Target, S-adenosylmethionine decarboxylase proenzyme from Chloroflexota: MCYRECLLDLGIHVIADLRQCNASLIDDLDYVKHSLHSAAETLAVTLIAESFHKFSPQGVTGILSIAESHISVHTWPETLFAAIDIFTCGTNFDPLKAAHFLSDKFECQSPEFTVLHRGAGLGISAPNISEVR

Starting nanobody, numbered sequentially along the chain: EVQLVESGGGLVQPGGSLRLSCAASGFKLRFYAMSWVRQAPGKGLEWVSYISASGNKINYADSVKGRFTISRDNSKNTLYLQMNSLRAEDTASYYCARVNDYDGEPYVWGQGTLVTVSS

Modelled complex:
Amino acid sequence: MCYRECLLDLGIHVIADLRQCNASLIDDLDYVKHSLHSAAETLAVTLIAESFHKFSPQGVTGILSIAESHISVHTWPETLFAAIDIFTCGTNFDPLKAAHFLSDKFECQSPEFTVLHRGAGLGISAPNISEVR
Amino acid sequence: EVQLVESGGGLVQPGGSLRLSCAASGFKLRFYAMSWVRQAPGKGLEWVSYISASGNKINYADSVKGRFTISRDNSKNTLYLQMNSLRAEDTASYYCARVNDYDGEPYVWGQGTLVTVSS
């Protein structure tokens, strides 16, 4: 139990390299957009903004901004690859869980996740019985 | 409004065939993995088959392997179950279900269609 000057990370960042994805799914703008929305909706967060674009001849890029979080994606259907980045500074959104969800949505056969802690020691946890400066 | 409506059930003799359909409305089927589940009279639910959103991954319960074929036509927003070599123990209400991609569990269900296999 941390109750005095206990500092946490400001945020958690998950980088997902999704290899051997389904090319048709990751080239589909509507499917990619829906997948990111579904990842956010399972965590009951509020959508703030979005930007998605379909490239010619192929590929999708997008970002979904949600309360205290974001999810971004960029796809290379020609190499069966999707790059995912998920950042959260809140405790209600699990970025690794969301990364696994997107891996399944894109039918990825070889996912690789890296978890980064951002702003280590700059966060403040709520104390149980003492004040925090 | 999200709905799943099953059809194609009926009375059939052992060894016969039926094709079940599941019409989806209120959502695009192509976004979701789907399953068939059945419930024999007075029994619990039994998972029957699964198909991924793309149709590339398909699984069957051992009790139906080789006899049942799941398929989907995303352009018609419809899921199918072809049932061949039917047996009395296949008698059940059959439901199609939208699967939660996170944990693989069904979470949206149709009303069911009754299949009775009897002489």

The site on the target included helical residues such as L25, D30, Y31, H34, K97, F101, D104 and K105, along with loop residues N22, D28, T42 and E107. At the outset, the binder's CDR1 lay against the region from D28 to H34, CDR2 reached L25, Y31 and E107, and CDR3 met K97 and F101. All structures and binding outcomes here were computed, and none was measured. Each trial was compared with the parent sequence, meaning the best design up to that point.

## Trial 1: R30T

Scoring of R30T against the target placed it far below the parent sequence. Binder R30, in CDR1, had formed salt bridges with target D28 and D30. With threonine there, the model could not settle on a binding pose. Threonine is short and uncharged, so the likely cause was the loss of a positive charge able to reach this acidic patch.

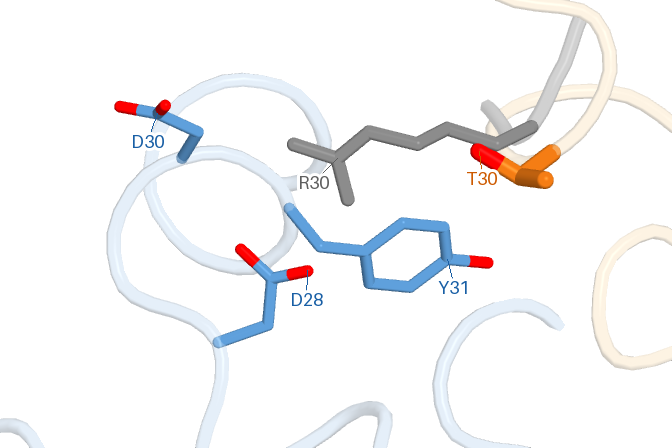
R30T laid onto the earlier design's pose, with the old side chain in gray, the new one in orange, and target D28, D30 and Y31 in blue. In every panel, a dashed line is a polar contact in that particular model; the description keeps to bonds found in a majority of the models.

## Trial 2: K57I

For K57I, the computed result was tighter binding. The CDR2 lysine had made no lasting contact, whereas isoleucine rested against target E107, and binder S54 gained a hydrogen bond to target N22. Lysine might seem the natural partner for glutamate, but it had formed no salt bridge. A compact, nonpolar side chain may have fitted better along the glutamate's carbon stem. This variant became the parent sequence.

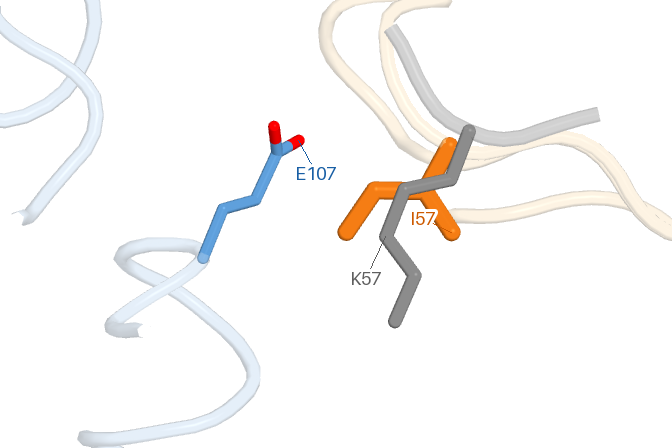
K57I beside target E107.

## Trial 3: N56G

Per the model, N56G probably left affinity about the same. The CDR2 asparagine had only grazed target N22 and E107, and glycine kept no regular contact. Meanwhile, binder S52 settled against E107, and A53 gained a backbone hydrogen bond to it. The asparagine seemed dispensable, but the new contacts brought no clear benefit, and the parent sequence was kept.

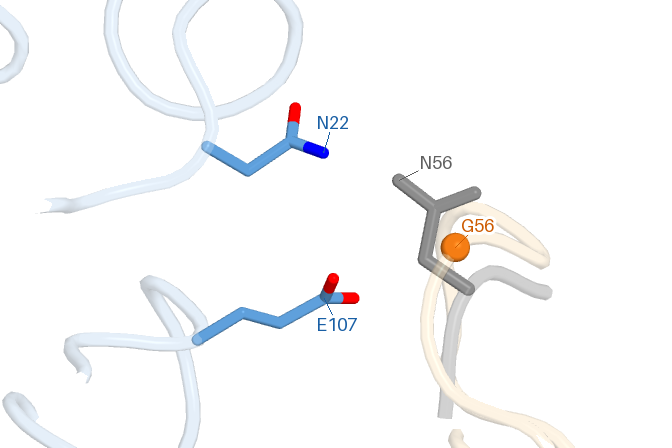
N56G with target N22 and E107.

## Trial 4: F31N

For this binder, F31N was predicted to hinder binding severely. The CDR1 phenylalanine had nestled against target D30, Y31 and H34, with a backbone hydrogen bond to target K105. The asparagine variant yielded no reliable complex. A small polar amide cannot replace the broad face of an aromatic ring, which probably held this part of the interface together.

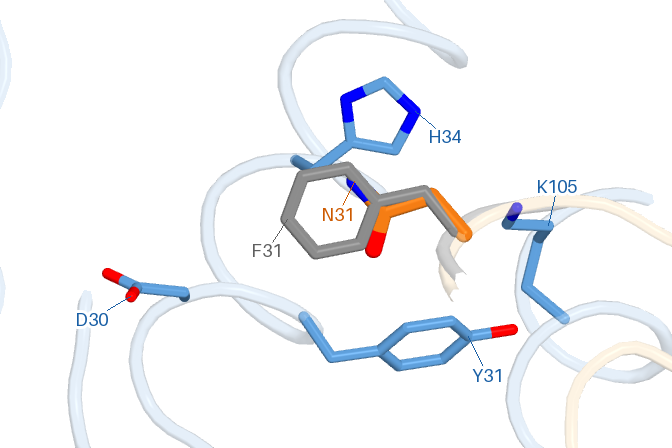
F31N with target D30, Y31, H34 and K105.

## Trial 5: F31Y + Y32R + Y102R

Scoring put F31Y + Y32R + Y102R far beneath the parent sequence, with no dependable pose. Besides altering the ring at binder position 31, the changes removed Y32, which had both leaned on and hydrogen-bonded to target H34. They also removed Y102 in CDR3, which had lain against target T42, K97, A98 and F101. Placing flexible, charged arginines on these partly nonpolar surfaces may have been costly, but the trial could not assign blame to any one change.

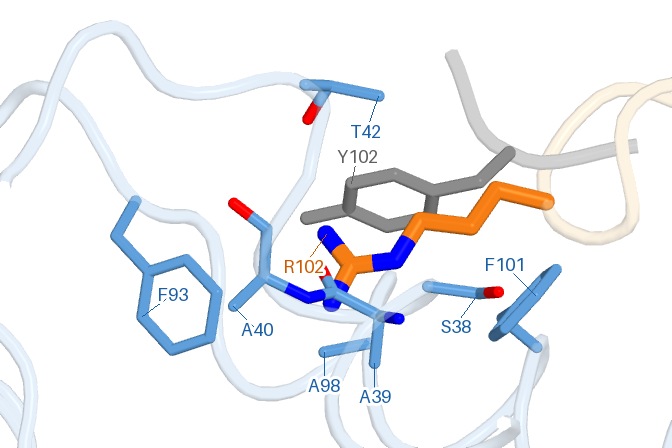
Y102R laid onto the earlier design's pose, with nearby target residues including T42, A98 and F101.

## Trial 6: S54N

Computed binding for S54N was much weaker. This CDR2 serine had hydrogen-bonded to target N22 and E107, touched target L25, and made a backbone hydrogen bond to E107. Asparagine can form hydrogen bonds too, yet its placement on the target became uncertain. The spot apparently needed a small hydroxyl side chain, with little room for a longer amide.

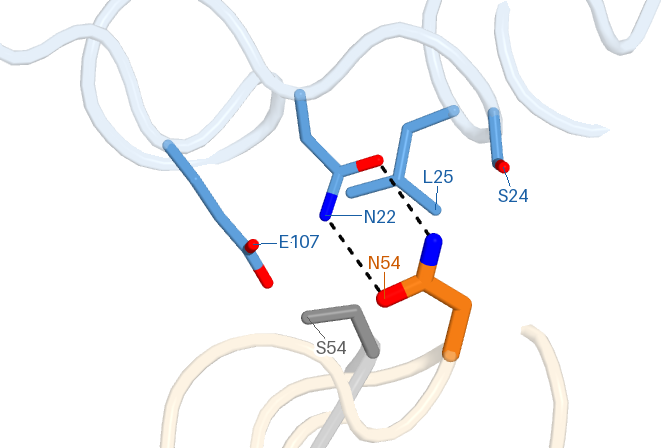
S54N with target N22, S24, L25 and E107.

## Trial 7: S52Y

According to the model, S52Y probably lowered affinity. Binder S52, also in CDR2, had hydrogen-bonded to target E107. Tyrosine touched E107 without keeping that bond, and the link from binder S54 to target N22 disappeared as well. The ring likely crowded a loop that depended on closely spaced polar contacts.

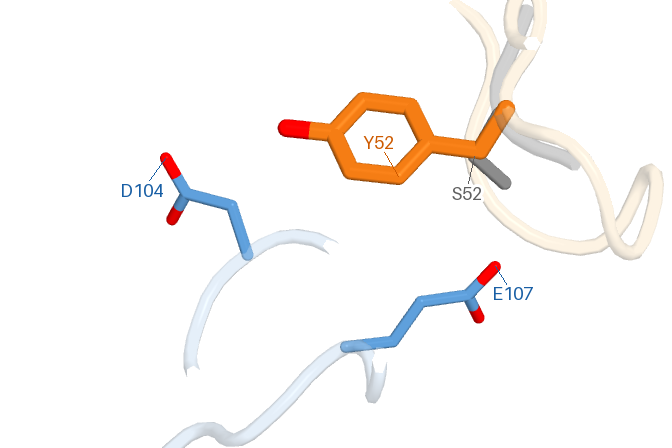
S52Y with target D104 and E107.

## Trial 8: Y102F

In this binder, Y102F was predicted to be roughly binding-neutral. The CDR3 tyrosine had contacted target T42, K97, A98 and F101, while phenylalanine held no consistent contact. The contacts did not explain why so little changed, though the result suggested that this patch was less essential than it looked. The parent sequence stayed as it was.

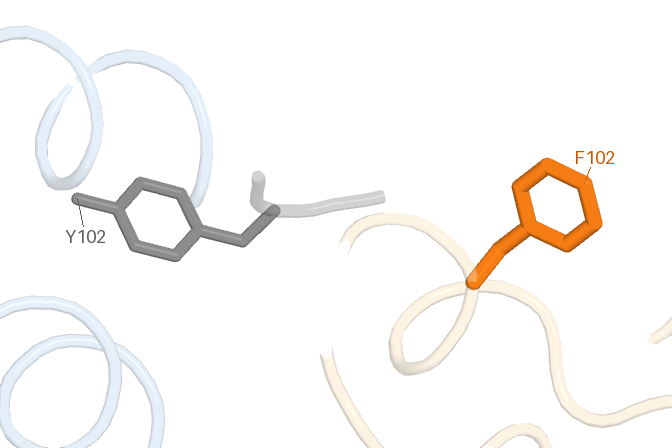
Y102F, with the old binder laid onto the new pose and no target residue close enough to draw.

## Trial 9: N56S + I57K + D101L

When scored against the target, N56S + I57K + D101L fell below the parent sequence. Binder S56 gained a hydrogen bond to target E107, but returning position 57 to lysine gave up the isoleucine's contact there. In CDR3, D101 had sat close to the like-charged target D104, and leucine instead lay against target F101 and K105.

That exchange looked chemically sensible, but binder Y32 lost its hydrogen bond to target H34, and binder Y102 lost touch with target K97. Undoing K57I plausibly contributed to the decline, although the effects could not be separated.

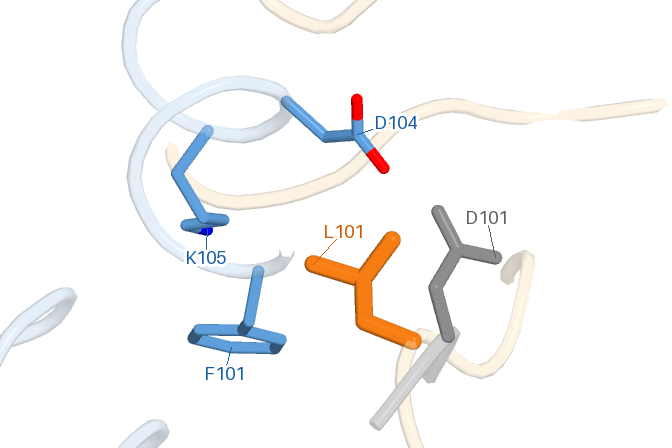
D101L with target F101, D104 and K105.

## Trial 10: N56S + D101L + D103Y

The computation for N56S + D101L + D103Y gave far weaker binding. Again, binder S56 bonded to target E107, and L101 met target F101 and K105. Binder D103, in CDR3, had only brushed target T42, and its tyrosine replacement found no stable partner.

The bond from binder Y32 to target H34 vanished once more, hinting that one or both of the changes shared with trial 9 disturbed it. Since I57 was retained here, its loss could not account for both results. The contacts left the size of this drop largely unexplained.

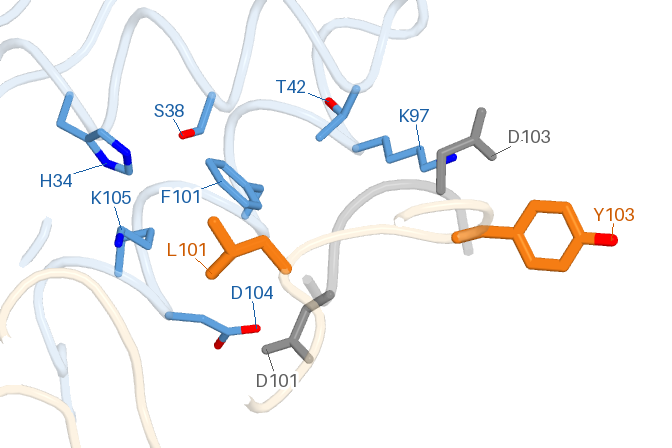
D101L and D103Y, with target residues including H34, T42, F101, D104 and K105.

## Trial 11: N56G + D101L + G104K

Per the model, N56G + D101L + G104K probably boosted affinity by a large margin. Binder L101 lay against target F101, D104 and K105. Binder position 104, in CDR3, had made no sustained contact as glycine, but as lysine it formed a salt bridge with target D104. That aspartate thus lost a repelling neighbor and gained an attracting one.

Binder G56 only skimmed target E107, while S52 and A53 gained the same contacts as in trial 3. Binder R30 lost its salt bridge to target D30 but kept the one to D28.

N56G alone had been about neutral, and D101L had appeared in two poorer combinations. The charge pairing was an appealing explanation, but G104K was never tested alone, so the credit belonged to the set. All three changes entered the parent sequence.

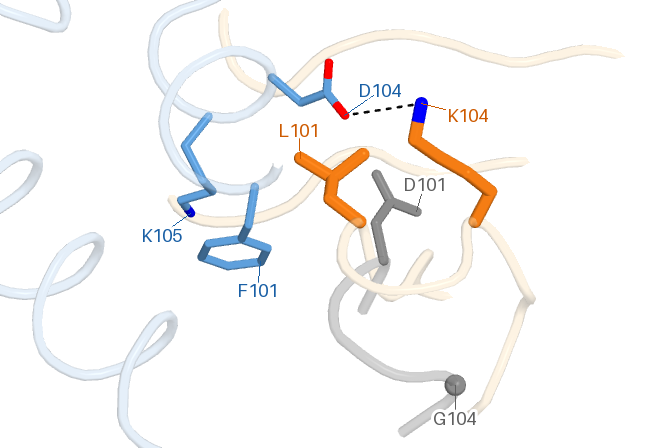
D101L and G104K with target F101, D104 and K105.

## Trial 12: N100D

For this binder, N100D was expected to hinder binding. Neither asparagine nor aspartate at this CDR3 position made a persistent contact with the target, so the contacts offered no explanation. The added negative charge may have affected the shape of the loop.

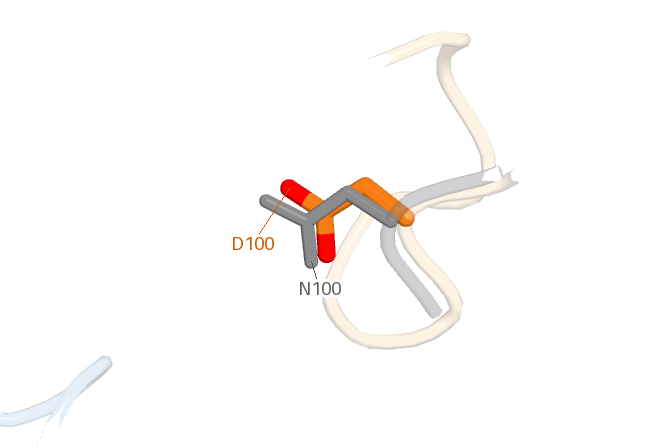
N100D, with no target residue near enough to draw.

## Trial 13: Y32R

Scoring placed Y32R below the parent sequence. The CDR1 tyrosine had given target H34 both a ring to rest against and a hydrogen bond, and arginine supplied neither. This suggested that Y32R had contributed to the result of trial 5, though that trial had a different parent sequence and a larger drop.

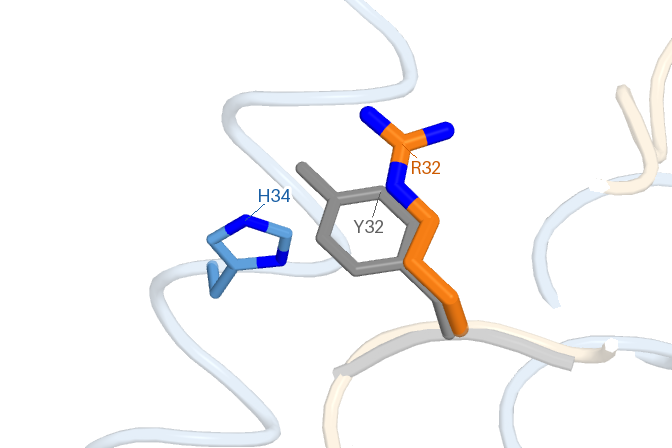
Y32R beside target H34.

## Trial 14: S52H

Binding computed for S52H was far weaker. Histidine preserved the serine's hydrogen bond and close contact with target E107, and even added a bond to the backbone of target D104. However, binder A53 and S54 both lost their backbone hydrogen bonds to E107, and S54 lost its bond to target N22. As with tyrosine in trial 7, a larger side chain appeared to push its neighbors out of position.

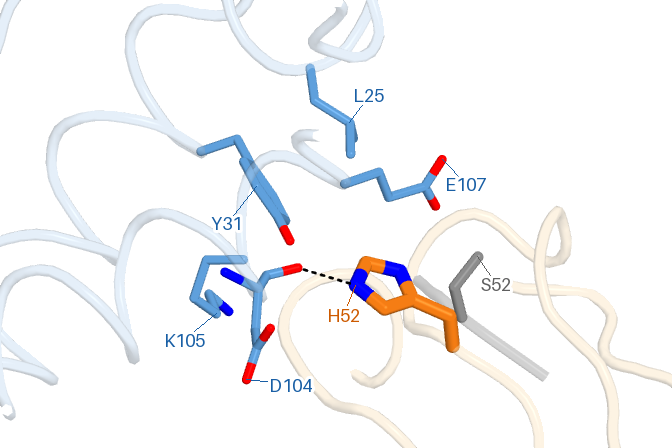
S52H with target L25, Y31, D104, K105 and E107.

## Trial 15: K28T + I57K + D103N

By the model's estimate, K28T + I57K + D103N probably reduced affinity. Binder positions 28 in CDR1 and 103 in CDR3 had no regular target contact before or after. At position 57, the isoleucine's contact with target E107 dwindled to a glancing one with lysine. Given trial 2, this reversal was the likeliest cause, though it was not isolated here.

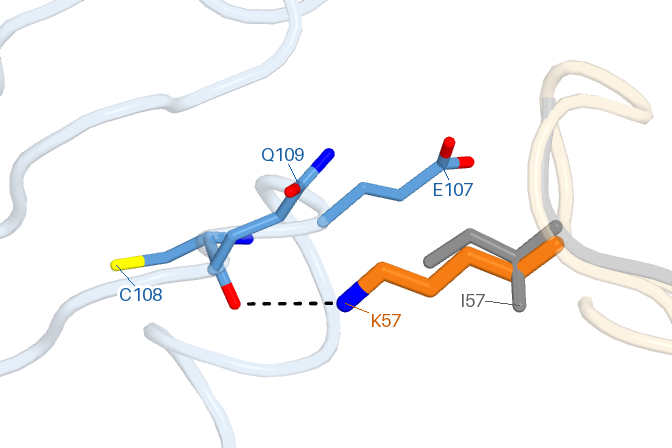
I57K with target E107, C108 and Q109.

## The best design and what the target wants

The best design came from trial 11 and carried N56G + K57I + D101L + G104K. It was predicted to bind far better than the starting nanobody, with a confidently modeled interface.

Final sequence: EVQLVESGGGLVQPGGSLRLSCAASGFKLRFYAMSWVRQAPGKGLEWVSYISASGGIINYADSVKGRFTISRDNSKNTLYLQMNSLRAEDTASYYCARVNLYDKEPYVWGQGTLVTVSS

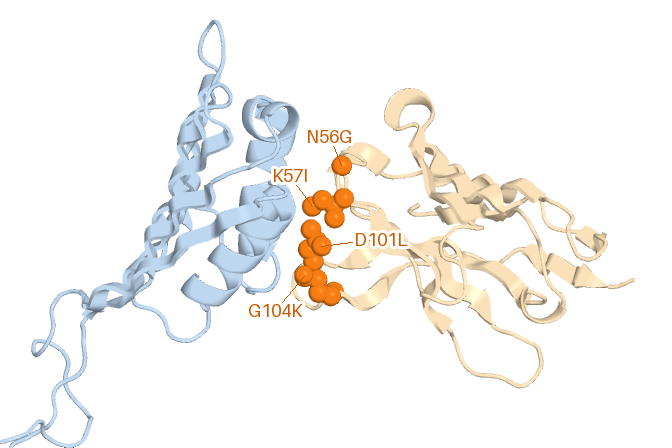
The final complex, with the target in pale blue, the binder in pale orange, and side chains that differ from the start as orange spheres.

In CDR1, the predictions favored a long, positive R30 facing target D28, an aromatic F31 against target D30, Y31 and H34, and Y32 bonded to H34. In CDR2, they favored small serines at 52 and 54, which with A53 formed a hydrogen-bond network around target E107 and N22, plus a nonpolar I57 against E107. In CDR3, they favored L101 against target F101 and K105 together with K104 paired to target D104, a combination tested only alongside G56. Binder position 102 tolerated either tyrosine or phenylalanine.

The predictions argued against enlarging binder positions 52 or 54, replacing the CDR1 arginine or aromatics with the side chains tried singly here, restoring lysine at 57, or putting aspartate at 100. They also warned against judging a change by its own new contacts, since what its neighbors lost could matter more.